# Substitutions in a nanobody against a fatty acid oxidation complex subunit

Target sequence: MLYKGDTLYLDWLEDGIAELVFDAPGSVNKLDTATVASLGEAIGVLEQQSDLKGLLLRSNKSSLYRRC

Starting nanobody: QVQLQESGGGLVAAGGSLRLSCAASGNVSSINSYGWYRQAPGKERELVASIASIGTTKYADSVKGRFTISRDNAKNTVYLAMASLKPEDTAVYYCAARIFIPLDGDPILFRVIDYWGQGTQVTVSS

Structure prediction before any mutation:
């Protein structure tokens, strides 16, 4: 786990590819003040990863037809 | 298609101060973040400080409280103010810019491209 916040997390998916997953409590993800602060922290962690070559944004909400 | 030019390096006594500058040109509106990195002889390159477009800053533990990253939006220039310099800060310092490019029209998958300056030498004498 590269970063774990209350509403999102950042982790390696495979070599050089990270995923940033929005995973707020409840039924929806929102860009509230806490989430924006967590996004800033996650970006800082990504910048420490000199081998980063790709990024996937994803939502962890329970719809099989939803993509972030 | 981003060019970065560092300046401000040099020789300084321990305890001294320097300010590095990094002027960005080209497609500067696409830049998502800037970083300062350093590489000492025989060592791997390490992140020193970064500043994201949303304003967040990050520092290596070894420089916290001594170094400050900032940017001037009007000049497309990023700065690293270095105070209380130590001999172990001796390195070539590189400016980098990071861009995320959407792949194949997919709004959620990005290729990451980093652009690098040529580097500027900082030497701290004991």
């Amino acid at each position: 786990m590269l970063y774990k916040g209350d509403t999102l997390y950042l982790d390696w998916l495979e070599d050089g590819i990270a995923e940033l997953v929005f995973d707020a409590p409840g039924s929806v993800n929102k860009l509230d003040t806490a989430t924006v602060a967590s996004l800033g922290e996650a970006i800082g962690v990504l910048e420490q990863q000199s081998d980063l070559k790709g990024l996937l944004l994803r939502s962890n909400k329970s719809s099989l037809y939803r993509r972030c | 298609q981003v060019q970065l030019q560092e300046s401000g390096g040099g020789l300084v006594a321990a305890g001294g101060s320097l300010r590095l500058s990094c002027a960005a040109s080209g497609n500067v509106s696409s830049i998502n973040s800037y970083g300062w990195y350093r590489q000492a002889p025989g060592k791997e390159r390490e992140l020193v400080a970064s500043i994201a477009s949303i304003g967040t800053t990050k520092y290596a533990d070894s420089v916290k409280g001594r170094f400050t990253i900032s940017r001037d939006n009007a000049k497309n220039t990023v700065y690293l103010a270095m105070a209380s310099l130590k001999p172990e800060d001796t390195a070539v310092y590189y400016c980098a810019a990071r861009i995320f490019i959407p792949l194949d029209g997919d709004p959620i998958l990005f290729r990451v491209i980093d652009y690098w300056g040529q580097g500027t030498q900082v030497t701290v004498s004991s």

The target sequence comes from the alpha subunit of the multifunctional fatty acid oxidation complex of Enterobacteriaceae. Numbering runs sequentially along each chain, without an antibody scheme. Every structure and binding effect here is computed, and none is measured.

The site spans a target helix, around Gly40 to Gln48, and a largely hydrophobic strand, Gly54 to Arg58. The nanobody's CDR1, CDR2 and framework face the helix. Its CDR3 pairs with the strand and the preceding loop through backbone hydrogen bonds.

## Step 1

We begin with tyrosine in place of Phe100, a CDR3 residue resting against target Leu55. Predicted affinity falls, and the complex cannot be modelled reliably. The added hydroxyl may be awkward beside leucine in this background. The starting design remains the current lead.

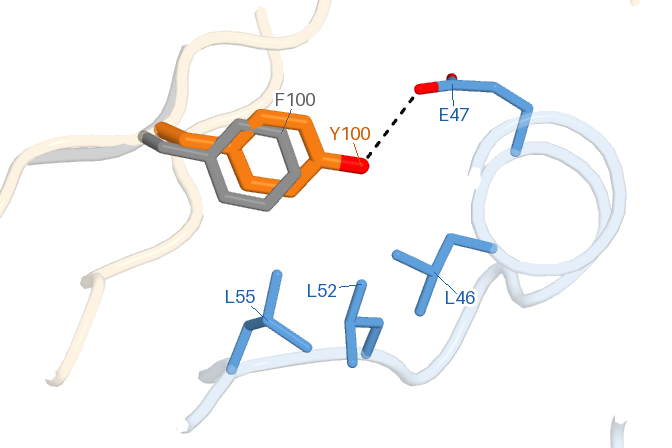
Tyrosine in place of Phe100 near target Leu46, Glu47, Leu52 and Leu55, with the old side chain gray, the new orange and target residues blue. In every panel, a dashed line is a polar contact in that particular model; the text follows the consensus of the predictions, so the two can differ.

## Step 2

The nanobody takes valine in place of Ala52, which grazes target Ile43 and Glu47, and tyrosine in place of Leu109, which contacts target Leu56. The result is a predicted gain, and both are kept.

Val52 now sits against Ile43 and Glu47, while Tyr109 covers target Ile17 and Gly54 through Leu56. Both plausibly bury more nonpolar surface, though their shares cannot be separated.

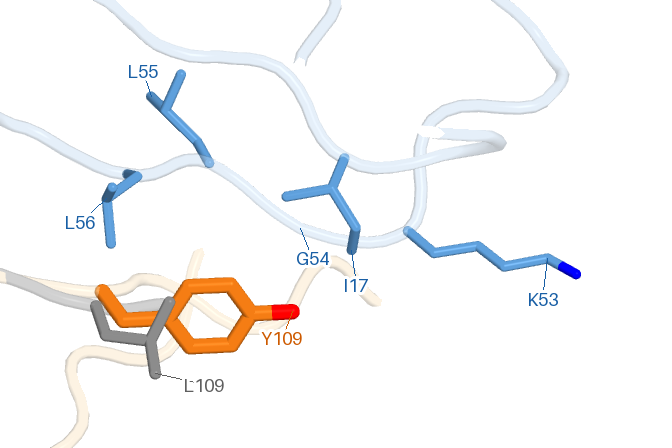
Tyrosine in place of Leu109, with target Ile17 and Lys53 through Leu56.

## Step 3

Next come tyrosine in place of Ile108 and isoleucine in place of Val112. Nanobody Ile108 contacts target Leu57 and bonds to its backbone; Val112 nestles against target Leu52 through Gly54, backbone-bonded to Lys53.

This is a poorer predicted binder. Both positions keep their contacts, but nanobody Ser33, Val52 and Pro107 lose packing against target Glu47, Ile43 and Leu56, respectively. The extra bulk may shift the whole binder.

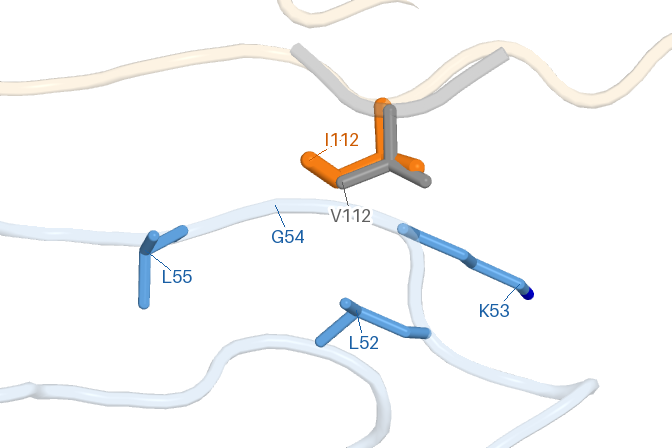
Isoleucine in place of Val112, with target Leu52 through Leu55.

## Step 4

This variant has serine in place of Val52, tyrosine in place of Lys58 and leucine in place of Val112. In the current lead, Val52 meets target Ile43 and Glu47, Lys58 touches target Gly44 and forms a salt bridge with Glu41, and Val112 lies along the target loop.

Predicted affinity decreases. Ser52 only skims Glu47, Tyr58 trades the salt bridge for contact with target Gln48, and nanobody Arg98 comes off target Leu52. Leu112 keeps valine's contacts. Weaker helix contact is one possible cause.

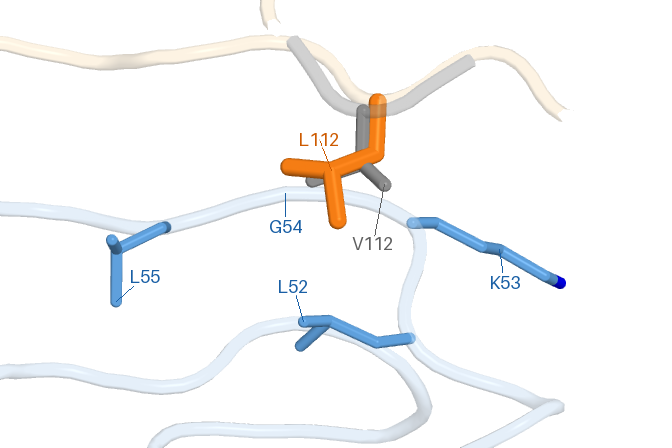
Leucine in place of Val112, with target Leu52 through Leu55.

## Step 5

Now leucine in place of Val112 is tested alone, beside target Leu52 through Gly54. The predicted loss is large. Local contacts survive, and only nanobody Ser33's packing against target Glu47 disappears, which hardly explains the size. Perhaps valine's compact shape matters where the backbones approach closely.

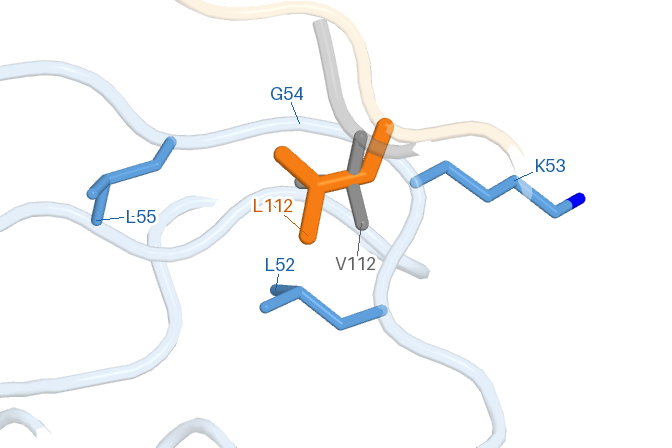
The lone substitution of leucine for Val112, beside target Leu52 through Leu55.

## Step 6

Here we have leucine in place of Lys58, tyrosine in place of Phe100 and isoleucine in place of Arg111. These nanobody residues had, respectively, bridged to target Glu41, leaned on Leu55 and brushed Lys53. Predicted affinity rises, and all three carry forward.

Leu58 lies against target Gly44 and Glu47, while Tyr100 and Ile111 make only glancing contact. Framework Leu47 and Trp116 gain contact with target Glu47 and Ser50, although nanobody Ser33 and Val52 lose helix packing. The binder seems to reseat, with no single substitution clearly responsible. The salt bridge appears dispensable, and Tyr100's effect may depend on background.

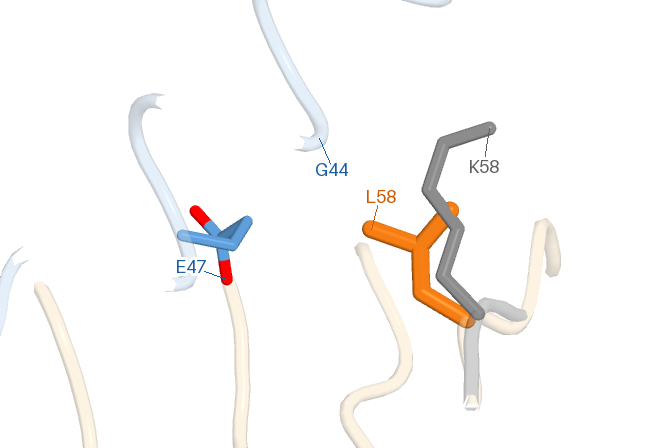
Leucine in place of Lys58 near target Gly44 and Glu47, with the old binder laid onto the new pose.

## Step 7

With histidine in place of Pro107, CDR3 gives up a ring that contacts target Leu56 and Arg58. Predicted affinity falls. His107 only grazes target Leu57, and nanobody Tyr109 loses target Ile17, Gly54 and Leu55, though Tyr100 gains Leu55. Proline's rigidity probably helps position this stretch.

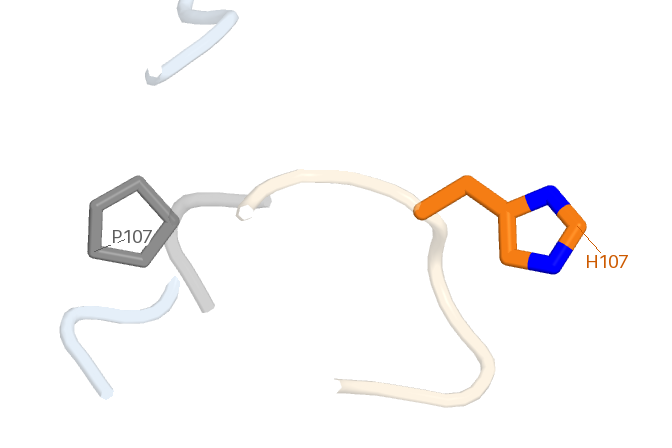
Histidine in place of Pro107, with the old binder laid onto the new pose and no target residue close enough to draw.

## Step 8

The substitutions are methionine in place of Ser50, arginine in place of Tyr109 and glutamate in place of Phe110. Nanobody Ser50 is just within reach of target Glu47; Tyr109 covers the strand, and Phe110 contacts target Leu55 and Leu57, backbone-bonded to Leu55.

A large predicted loss follows, with no dependable docking. Charges against a leucine-rich strand are a likely cause, though methionine could contribute.

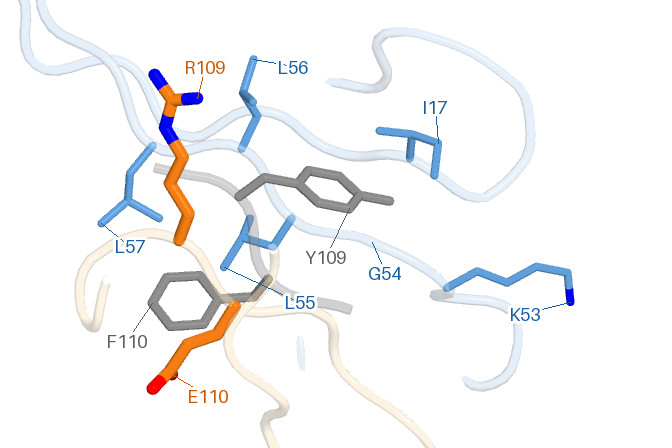
Arginine and glutamate in place of Tyr109 and Phe110, laid onto the earlier pose near target Ile17 and Lys53 through Leu57.

## Step 9

The nanobody receives tyrosine in place of both Arg98 and Val112. Both original residues contact target Leu52, and Arg98 hydrogen-bonds to the backbone of target Leu46 and Gln49.

Predicted affinity decreases sharply, leaving the pose uncertain. Tyrosine probably cannot reproduce arginine's bonds at the helix end, and may crowd valine's space.

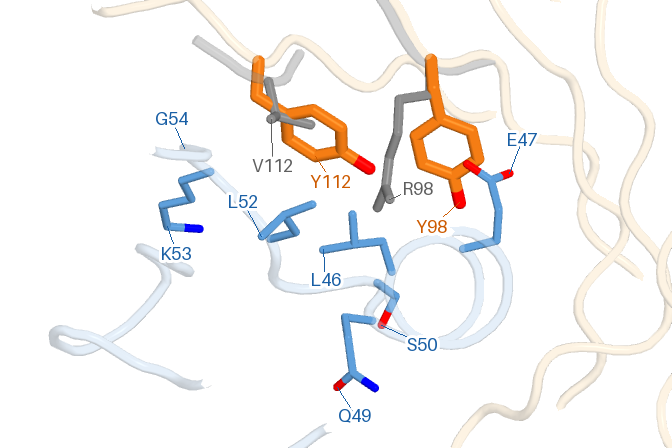
Tyrosines in place of Arg98 and Val112, laid onto the earlier pose near target Leu46, Glu47, Gln49 and Leu52 through Gly54.

## Step 10

We try leucine in place of Ile108, whose backbone bonds to target Leu57. Predicted affinity is essentially unchanged, and the current lead stays. The bond persists, Leu108 touches Leu57, and nanobody Val52 regains target Glu47. A backbone interaction can plausibly accommodate either isomer.

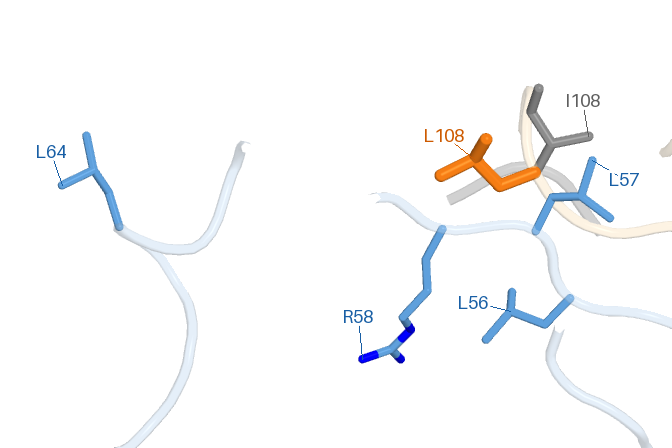
Leucine in place of Ile108, with target Leu56 through Arg58 and Leu64.

## Step 11

The substitution is tyrosine in place of Leu58, the CDR2 residue against target Gly44 and Glu47. This is a better predicted binder and becomes the current lead.

Tyr58 keeps those contacts, adds target Ile43 and hydrogen-bonds to the backbone of Gly40. Nanobody Ser50 also gains a hydrogen bond to Glu47. Glycines leave the helix surface open, which probably suits a flat ring. In step 4 this tyrosine met Gln48 instead, so its placement seems to depend on the surrounding sequence.

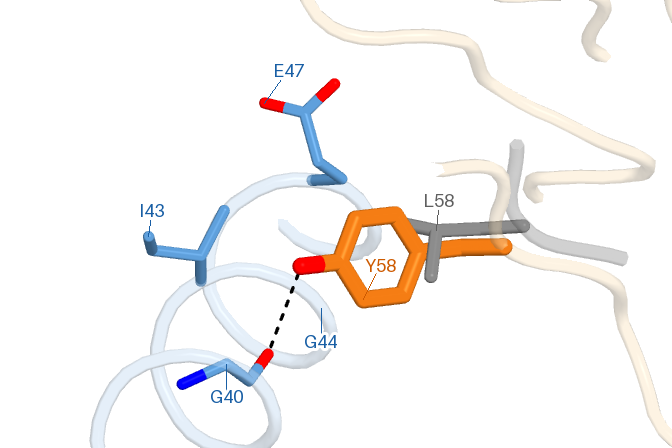
Tyrosine in place of Leu58, with target Gly40, Ile43, Gly44 and Glu47.

## Step 12

CDR3 takes asparagine in place of Ile108, which now also touches target Leu64, and valine in place of Tyr109, which spans target Ile17 and Gly54 through Leu56. Predicted affinity holds about level, and neither is kept.

Asn108 preserves the backbone bond and touches target Leu57. Val109 hardly reaches the strand, and nanobody Pro107 and Phe110 lose packing. The contacts do not explain this tolerance, but they caution against calling Tyr109 essential.

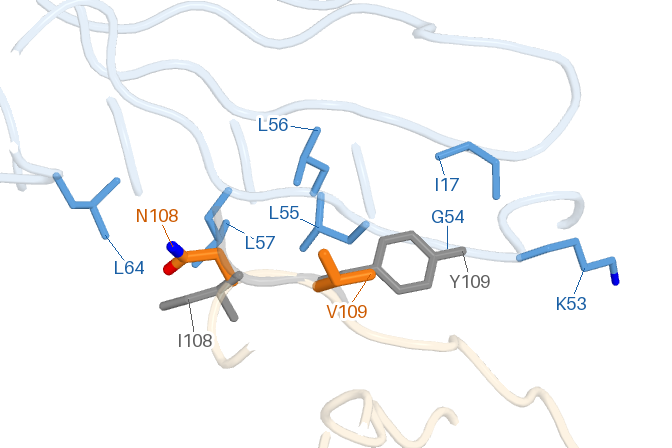
Asparagine and valine in place of Ile108 and Tyr109, with target Ile17, Lys53 through Leu57 and Leu64.

## Step 13

Next is tryptophan in place of both Tyr109 and Phe110, the nanobody's aromatic pair on the target strand. The outcome is a predicted loss. Trp110 keeps phenylalanine's contacts, but Trp109 retains only target Leu56. Nanobody Pro107 loses target Arg58, while Ile108 gains Leu57. The larger rings may fit less well together.

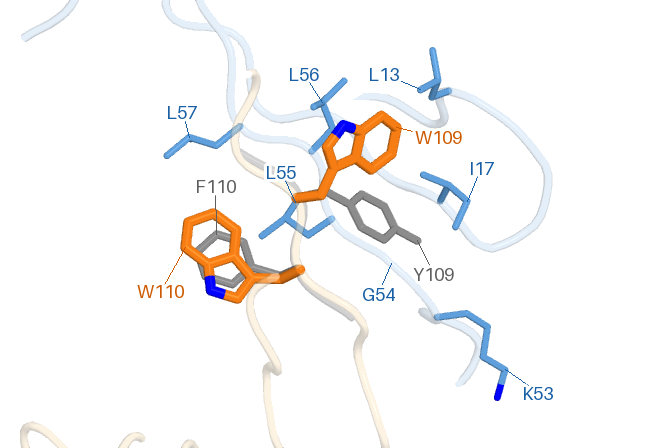
Tryptophans in place of Tyr109 and Phe110, with target Leu13, Ile17 and Lys53 through Leu57.

## Step 14

This step combines phenylalanine in place of Asp106, leucine in place of Tyr109 and glutamate in place of Val112. Asp106 has no steady contact; the others line the target's strand and loop.

Predicted affinity falls steeply, and no trustworthy pose emerges. The starting nanobody docked with Leu109, so suspicion rests more on a charge at 112 or an altered loop at 106.

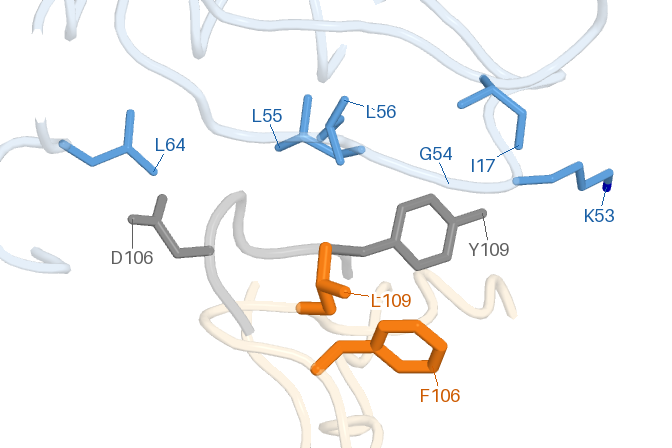
Phenylalanine and leucine in place of Asp106 and Tyr109, laid onto the earlier pose near target Ile17, Lys53 through Leu56 and Leu64.

## Step 15

We put leucine in place of Arg98, tyrosine in place of Pro107 and asparagine in place of Ile111. Their predecessors, respectively, bond to the target's helix end, contact its Leu56 and Arg58, and skim its Lys53.

The variant is a much poorer predicted binder, with unresolved placement. Leucine cannot make arginine's side-chain hydrogen bonds, and losing proline may compound that.

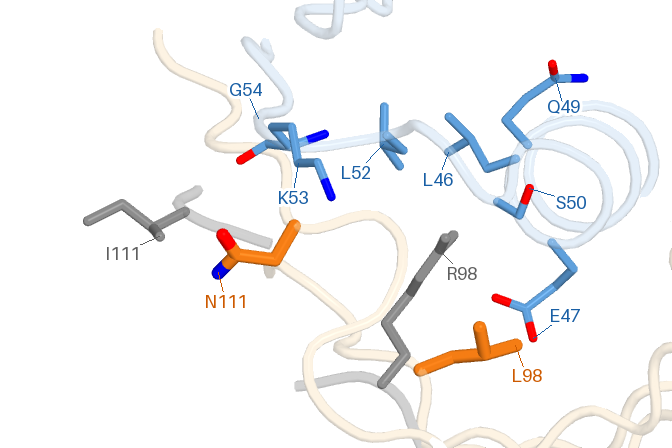
Leucine and asparagine in place of Arg98 and Ile111, laid onto the earlier pose near target Leu46, Glu47, Gln49 and Leu52 through Gly54.

## Step 16

The nanobody gets asparagine in place of Ser33, which hydrogen-bonds to target Glu47, and serine in place of Tyr58, which covers the helix. Predicted affinity decreases. Asn33 only brushes Glu47, Ser58 makes no lasting contact, and nanobody Ser50 loses packing against Glu47. A loosened hold on the helix is the likely reason.

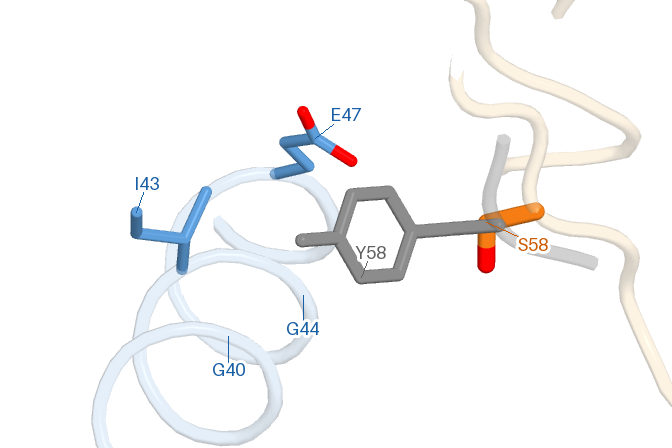
Serine in place of Tyr58, with target Gly40, Ile43, Gly44 and Glu47.

## Step 17

Here CDR3 has histidine in place of Arg98, aspartate in place of Pro107 and phenylalanine in place of Tyr109. The arginine bonds to target Leu46 and Gln49, and the other two share target Leu56.

The predicted loss is large, and the binder cannot be placed with confidence. Histidine may be too short for those bonds, and aspartate lacks proline's rigidity, but neither effect is isolated.

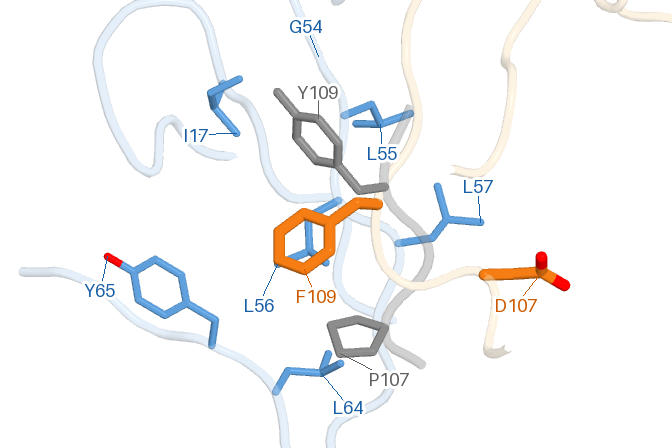
Aspartate and phenylalanine in place of Pro107 and Tyr109, with target Ile17, Gly54 through Leu57, Leu64 and Tyr65.

## Step 18

Proline in place of Ile99 changes a nanobody residue with no steady target contact. Predicted affinity falls a long way, without a reliable pose. Proline removes a backbone amide hydrogen and restricts the chain, so it may distort CDR3 beside Arg98.

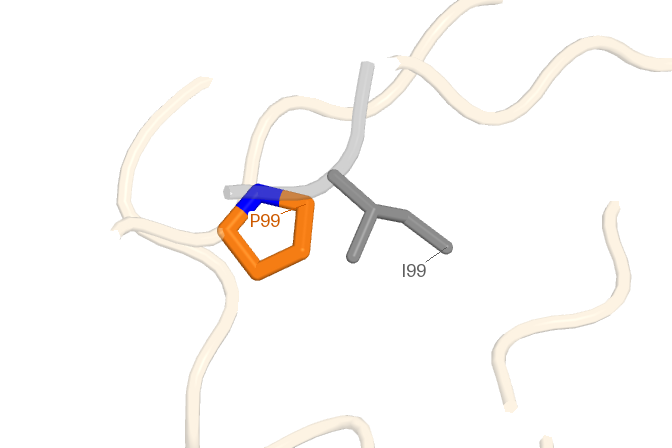
Proline in place of Ile99, with no target residue close enough to draw.

## Step 19

This variant carries histidine in place of Ser50, valine in place of Ile111 and isoleucine in place of Val112. Nanobody Ser50 hydrogen-bonds to target Glu47, Ile111 grazes target Lys53, and Val112 lies along the same target loop.

The result is a predicted loss. Ile112 adds target Leu55, Val111 stays peripheral, and nanobody Tyr100 gains a hydrogen bond to Glu47. However, His50 lacks serine's bond, and nanobody Tyr58 loses target Gly40, Ile43 and Gly44. Added bulk may push CDR2 away from the helix.

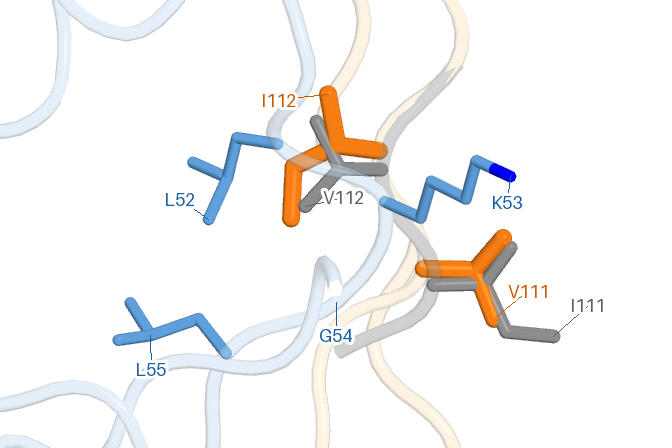
Valine and isoleucine in place of Ile111 and Val112, with target Leu52 through Leu55.

## The resulting design

The best design comes from step 11, with Val52, Tyr58, Tyr100, Tyr109 and Ile111 differing from the starting nanobody. It is a far better predicted binder, although its modelled interface is only moderately certain.

Final nanobody: QVQLQESGGGLVAAGGSLRLSCAASGNVSSINSYGWYRQAPGKERELVASIVSIGTTYYADSVKGRFTISRDNAKNTVYLAMASLKPEDTAVYYCAARIYIPLDGDPIYFIVIDYWGQGTQVTVSS

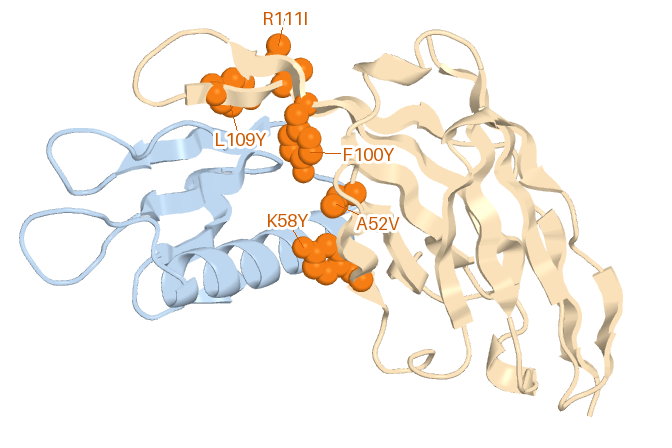
The final complex, with the target pale blue, the binder pale orange and side chains changed from the start as orange spheres.

## What this target wants

Along the target helix, the predictions favor a tyrosine at nanobody position 58, lying over Gly44 and bonding to Gly40. Nanobody Ser33 and Ser50 offer small hydrogen-bonding groups to target Glu47, and framework Tyr37 bonds to its backbone. Nanobody Arg98 holds the helix end; every variant replacing it shows a large predicted loss, though always alongside other substitutions.

Along the strand and loop, they favor backbone pairing through nanobody positions 108, 110 and 112, supported by Pro107, a hydrophobic Phe110 and a compact Val112. Position 108 is more forgiving, and tyrosine at 109 covers the strand well without appearing indispensable.

The predictions argue against enlarging Val112, replacing Pro107 or putting proline at 99. Less directly, they disfavor charges or paired tryptophans against the target's leucines. Substitutions are best judged in their own background, since added contacts do not always bring a predicted gain.